Biochemist: The target is a bacterial SpoVG family protein: MSKGNGEVMSVTILPNTKSSPQGKLADAEVIFGAASGPLNGLRLIGFAVWERRDGGRNVTFPARQYSVNGERRSFALLRPANGDASVQDAIRQSILDAYSRFEAAS

The starting design is a 74-residue minibinder: EVNTYEFQDKVTKDLKTIAKDAELKFYEKDGKYRVVVVTDSGNRYVAEFDDYDDASSYYEFMSMELEDLLEELQ

Here is the predicted structure of the unmutated complex.
């Protein structure tokens, strides 16, 4: 069911202009729009777009870091509320689409 | 000195030919950040980064990649 009122979110692509790390295409940020209610005007930073040698791409989510016995661990900050990991796919695809548009315009 | 593409290729080859399981680790050593895969074949692969945020993000990326690879082996 589409709301149709204003934008839920938009994506800002921050391309990796360095020669390293190899395969890191960009950082990304999500800006929440008018259709996102209380989130309107807020920004979530820390996404990244990674590419494999075969050209496949994926998106990493912002995460909180902690350390256990000198070994760093992470905990994603944007998680499924009800255990359904597929709910993250929409944001992942939005970020991938945004990168593709950025790439085409460059 | 191992780039991320070589790291991924070596890990993938090991898991498709010899190993059936792997552990992913992330730690700091000598001012660098390491993403490490240890396979049950006894091999250890290291990707080293200067930037914490890049290493942390790559750790998450590799976590998803290993999950997919290990599921394919089931």
């Amino acid at each position: 069911m589409s709301k149709g009122n204003g934008e839920v979110m938009s994506v800002t692509i921050l391309p990796n202009t360095k020669s390293s790390p190899q395969g890191k295409l960009a950082d990304a940020e999500v800006i929440f729009g008018a259709a996102s209610g209380p989130l309107n005007g807020l920004r979530l930073i820390g996404f990244a777009v990674w590419e494999r040698r075969d050209g496949g791409r994926n998106v990493t989510f912002p995460a909180r870091q902690y350390s256990v016995n000198g070994e760093r661990r992470s905990f994603a900050l944007l998680r499924p509320a009800n255990g359904d990991a597929s709910v993250q796919d929409a944001i992942r695809q939005s970020i991938l689409d945004a990168y593709s548009r950025f790439e085409a315009a460059s | 000195e191992v780039n991320t593409y070589e790291f991924q290729d070596k890990v993938t080859k090991d898991l498709k030919t010899i190993a059936k399981d792997a552990e992913l680790k992330f730690y700091e050593k000598d001012g660098k950040y390491r993403v490490v895969v240890v396979t049950d074949s006894g091999n250890r692969y290291v990707a080293e980064f200067d930037d914490y945020d890049d290493a942390s993000s790559y750790y998450e990326f590799m976590s998803m990649e290993l999950e997919d690879l290990l599921e394919e082996l089931q």

How does it sit?

Structural biologist: Every structure and outcome here is computed, with no lab measurement behind it. The binder's second helix lies across the target's strands, around W50 and T60. Its first helix meets target loop residues Q22, G23 and R53, and its first strand runs beside target R72.

Biochemist: Taking binder mutations in turn, true or false: Y5P/E65D is predicted to outperform the start.

Structural biologist: False, it falls far behind, with no reliable pose. Binder Y5 rests against target Q22, G23, R52 and R53, while binder E65 forms a salt bridge with R52. Proline could distort the first helix and aspartate shortens the acid's reach, but their effects can't be separated.

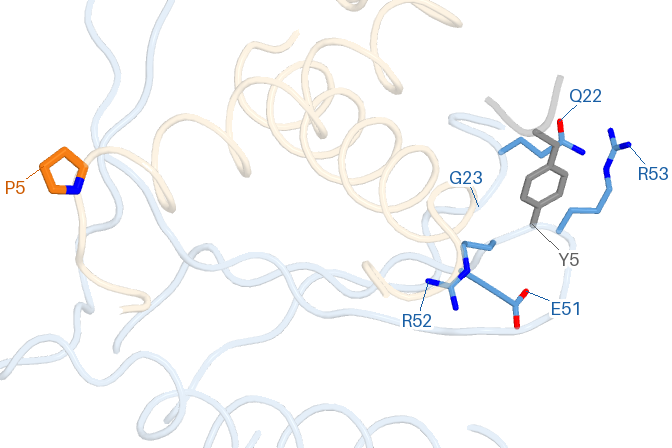
Y5P, laid onto the earlier pose, by target Q22, G23, R52 and R53, with the old side chain gray, the new orange and target residues blue. Throughout, dashed lines are the polar contacts of just the one model drawn; the text follows the consensus of the predictions, so the two can differ.

Biochemist: Does F49R/E60Q retain, exceed or fall short of the start's predicted binding?

Structural biologist: It falls far short, again without a trustworthy pose. Binder F49, in the third strand, loses the ring that covers target P21. Binder E60, which touches target T60 and hydrogen-bonds to S74, loses its charge. Either could be responsible.

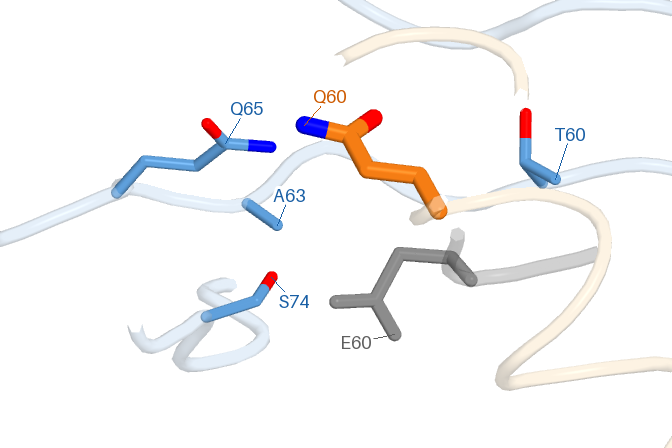
E60Q with target T60, A63, Q65 and S74.

Biochemist: Would S57L be expected to raise or lower binding?

Structural biologist: Lower it, sharply. This second-helix serine hydrogen-bonds to target W50 and T60. Leucine touches W50 and K24 but makes neither bond, and binder D54 loses its salt bridge to target K24. The site seems to suit a small hydroxyl side chain.

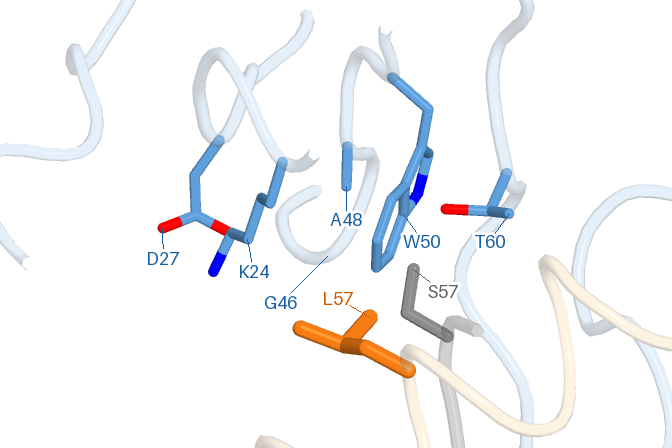
S57L with target K24, W50 and T60.

Biochemist: What does E65A do to predicted binding?

Structural biologist: Nothing notable, so the start remains the working design. Alanine gives up the salt bridge but still touches target R52. Binder F61 also settles against R52, and binder Q8 bonds to the target's R53 backbone. The bridge appears dispensable, perhaps because these contacts compensate.

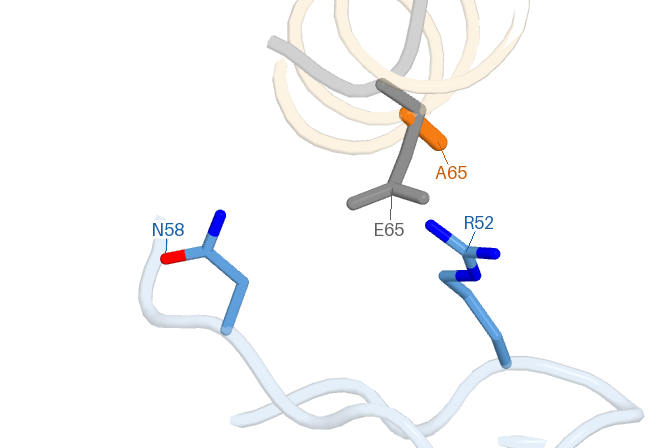
E65A with target R52 and N58.

Biochemist: True or false: F26Y should outperform the working design.

Structural biologist: True, it is predicted to bind better and is carried forward. The first-strand ring stays against target R72 and now reaches Q65, though the backbone hydrogen bond to R72 disappears. Binder Y5 also gains a bond to target E51. Tyrosine's polar tip may suit these polar surroundings.

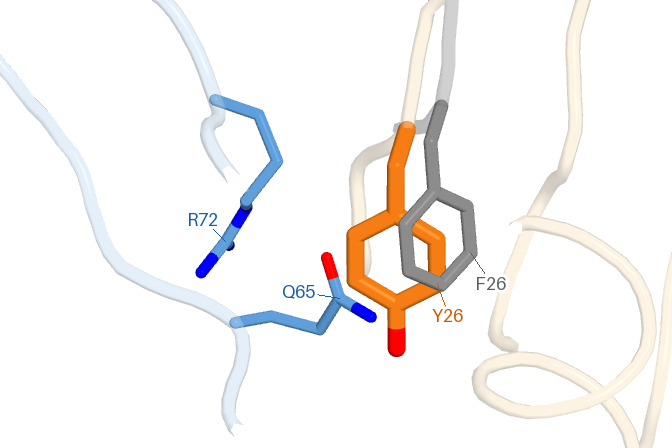
F26Y with target Q65 and R72.

Biochemist: Does E1A/E60D retain, exceed or fall short of that predicted binding?

Structural biologist: It exceeds it and becomes the working design. The binder's first residue loses a hydrogen bond to target S20. Binder D60 keeps target T60 and S74 but lets go of A63 and Q65, while binder Y52, S56 and Y59 gain hydrogen bonds to target R72. The shorter acid may let the helix settle differently, though this pair alone can't assign credit.

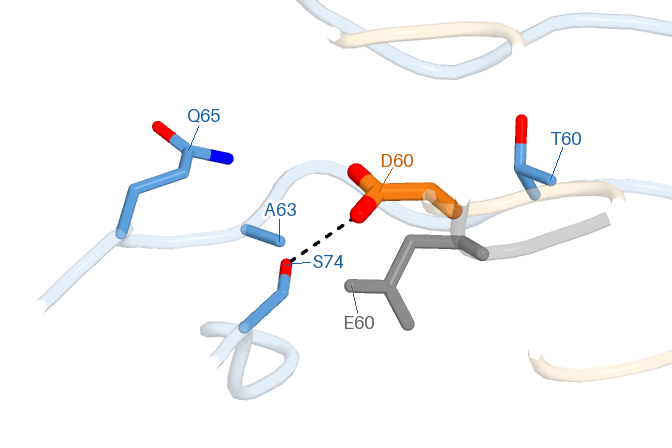
E60D with target T60, A63, Q65 and S74.

Biochemist: Should K25R/E65Q raise or lower binding?

Structural biologist: Lower it, most likely. Binder K25 only grazes target E71, and arginine finds no steady partner. Glutamine at binder 65 loses the salt bridge and scarcely reaches target R52. Since alanine was tolerated there earlier, the missing charge is an uncertain explanation.

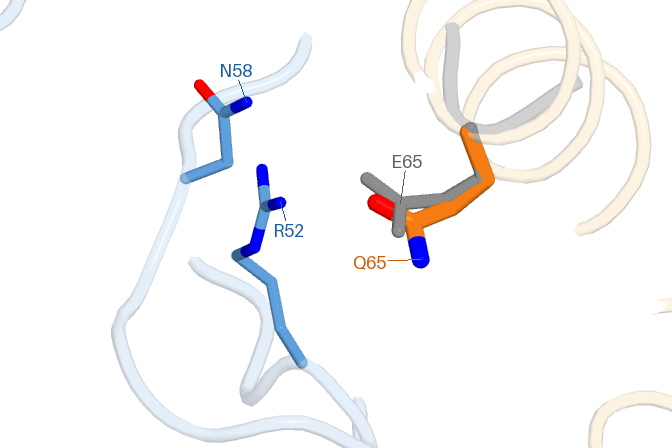
E65Q with target R52 and N58.

Biochemist: What is Y58E predicted to do?

Structural biologist: Weaken binding greatly, leaving no dependable pose. Binder Y58, on the second helix, lies against target W50. Replacing its ring with a charged group probably removes important hydrophobic packing.

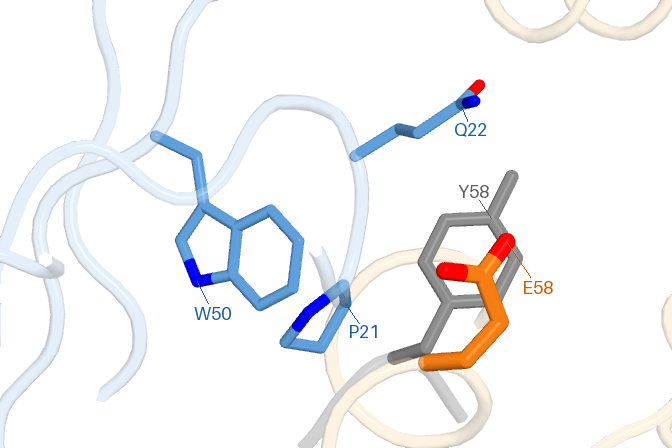
Y58E with target P21, Q22 and W50.

Biochemist: True or false: I18N is expected to outperform the working design.

Structural biologist: True, and it is kept. Neither side chain at this first-helix position steadily touches the target. The only new interface feature puts binder E23 near target E71, a pairing of like charges, so the contacts don't explain the gain.

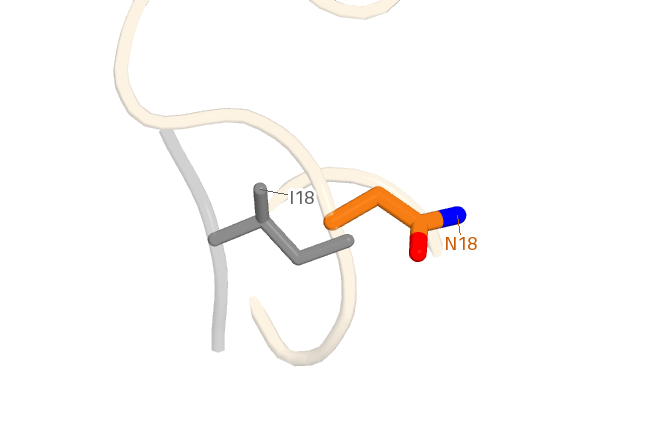
I18N, with no target residue close enough to be drawn.

Biochemist: Does Y26L retain, exceed or fall short of the working design's predicted binding?

Structural biologist: It falls far short. Leucine still touches target R72, but binder S57 loses its hold on target W50, and binder D54 switches from target K24 to K18. A flat ring against the arginine may help position the whole binder.

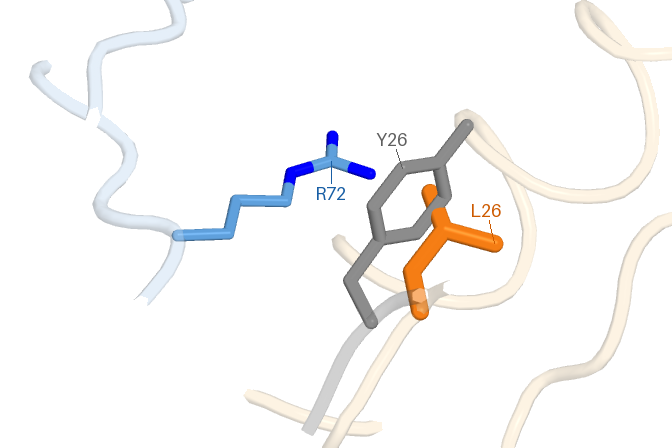
Y26L with target R72.

Biochemist: Would S56I be expected to raise or lower binding?

Structural biologist: Lower it. This second-helix serine hydrogen-bonds to target Q65 and R72, whereas isoleucine merely leans on Q65. Binder Y52 also loses its bond to Q65. Nonpolar bulk seems a poor substitute in this polar network.

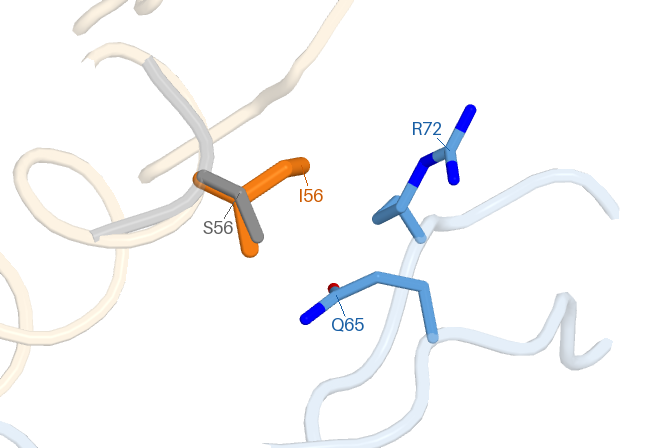
S56I with target Q65 and R72.

Biochemist: What does the reversal D60E do?

Structural biologist: It weakens predicted binding. Glutamate keeps target T60 and S74 and regains A63, but the bonds from binder Y52, S56 and Y59 to target R72 all vanish. This isolates position 60 and suggests that aspartate helps by allowing its neighbours to engage R72.

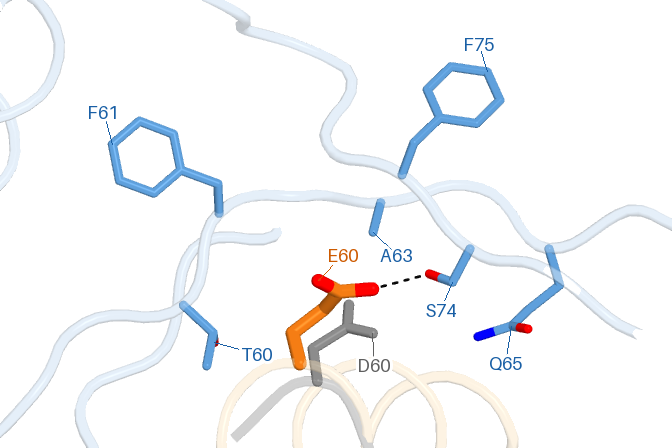
D60E with target T60, A63, Q65 and S74.

Biochemist: True or false: Y5F should outperform the working design.

Structural biologist: False, they roughly tie in the prediction, and tyrosine stays. Phenylalanine keeps the packing against target Q22, G23 and R53 and loses only the bond to E51. The hydroxyl appears optional.

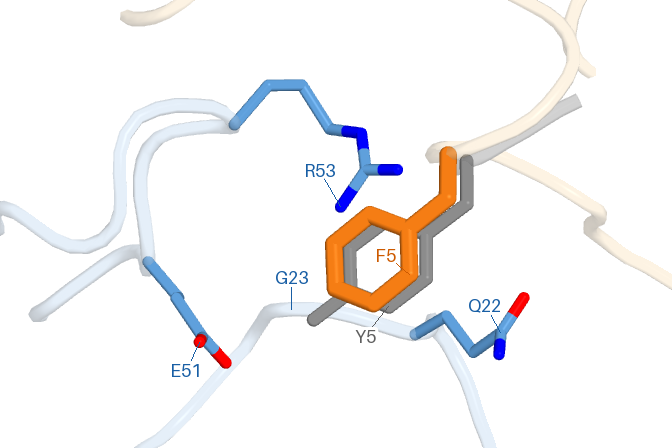
Y5F with target Q22, G23, E51 and R53.

Biochemist: Does Y5Q/S57T retain, exceed or fall short of the predicted binding?

Structural biologist: It falls far short. Glutamine only brushes target Q22 and R53, which the ring covered. Threonine touches target P21 and W50 but lacks serine's bonds to W50 and T60, despite having a hydroxyl. Both losses could contribute.

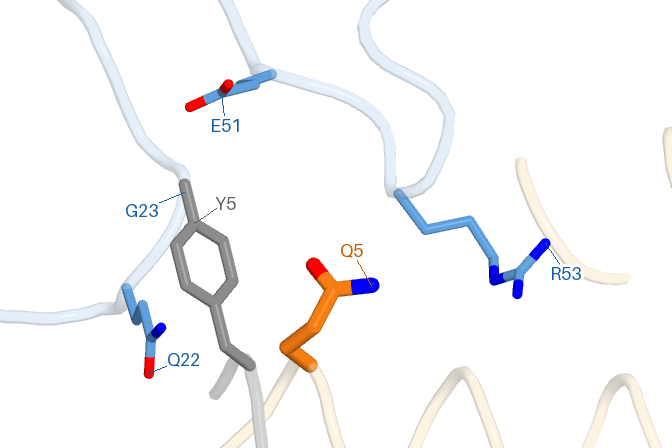
Y5Q with target Q22, G23, E51 and R53.

Biochemist: Should D9R/D60V raise or lower binding?

Structural biologist: Lower it steeply, by the prediction. In the first helix, arginine replaces the acid paired with target R53 and finds no steady contact. Valine at binder 60 touches target T60, A63 and Q65 but cannot hydrogen-bond to S74, and binder S56 loses its bond to target R72. The blame can't be divided.

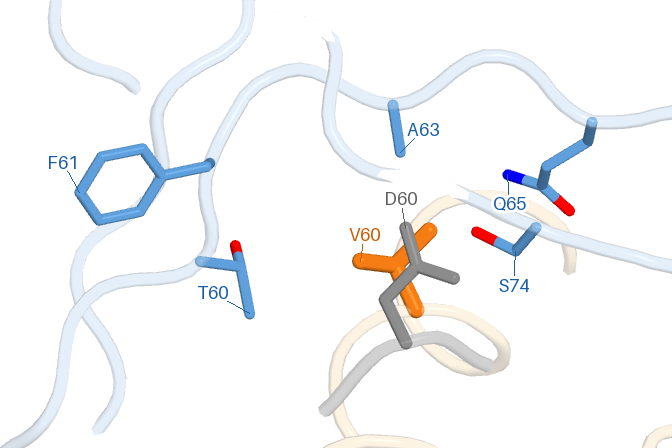
D60V with target T60, A63, Q65 and S74.

Biochemist: What does F61R do to predicted binding?

Structural biologist: It weakens it greatly. This second-helix ring nestles among target W50, R52 and N58. Arginine touches W50 and T60 and bonds to the E51 backbone, but leaves R52 and N58, while binder F49 loses target P21. A positive charge beside target R52 probably fits poorly.

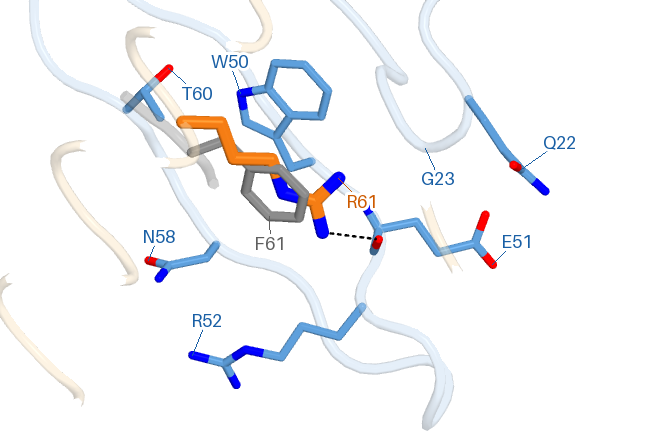
F61R with target W50, E51, R52, N58 and T60.

Biochemist: Which design comes out best overall?

Structural biologist: The one carrying E1A/I18N/F26Y/E60D, predicted to bind far better than the start, with a confidently modelled interface: AVNTYEFQDKVTKDLKTNAKDAELKYYEKDGKYRVVVVTDSGNRYVAEFDDYDDASSYYDFMSMELEDLLEELQ

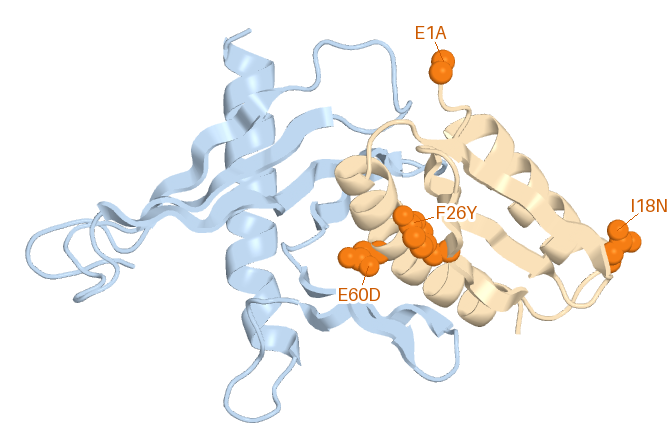
The final complex, target pale blue and binder pale orange, with side chains that differ from the start as orange spheres.

Biochemist: So what does this target want from a binder?

Structural biologist: The predictions favor aromatic rings around a compact polar centre. Binder Y58 and F61 cover target W50, tyrosine at binder 26 lies against target R72, and either tyrosine or phenylalanine at binder 5 covers target Q22, G23 and R53. Serines at binder 56 and 57 supply hydrogen bonds, and aspartate at binder 60 reaches target S74 while apparently letting its neighbours bond to R72.

Binder F49 on target P21 and binder D9 paired with target R53 also belong to the interface, though neither is tested alone. The acid at binder 65 looks optional, and asparagine at 18 is favored for unclear reasons. On the binder, the predictions argue against charges at 58 or 61, leucine in place of the ring at 26, bulky nonpolar side chains at 56 or 57, and a longer acid at 60.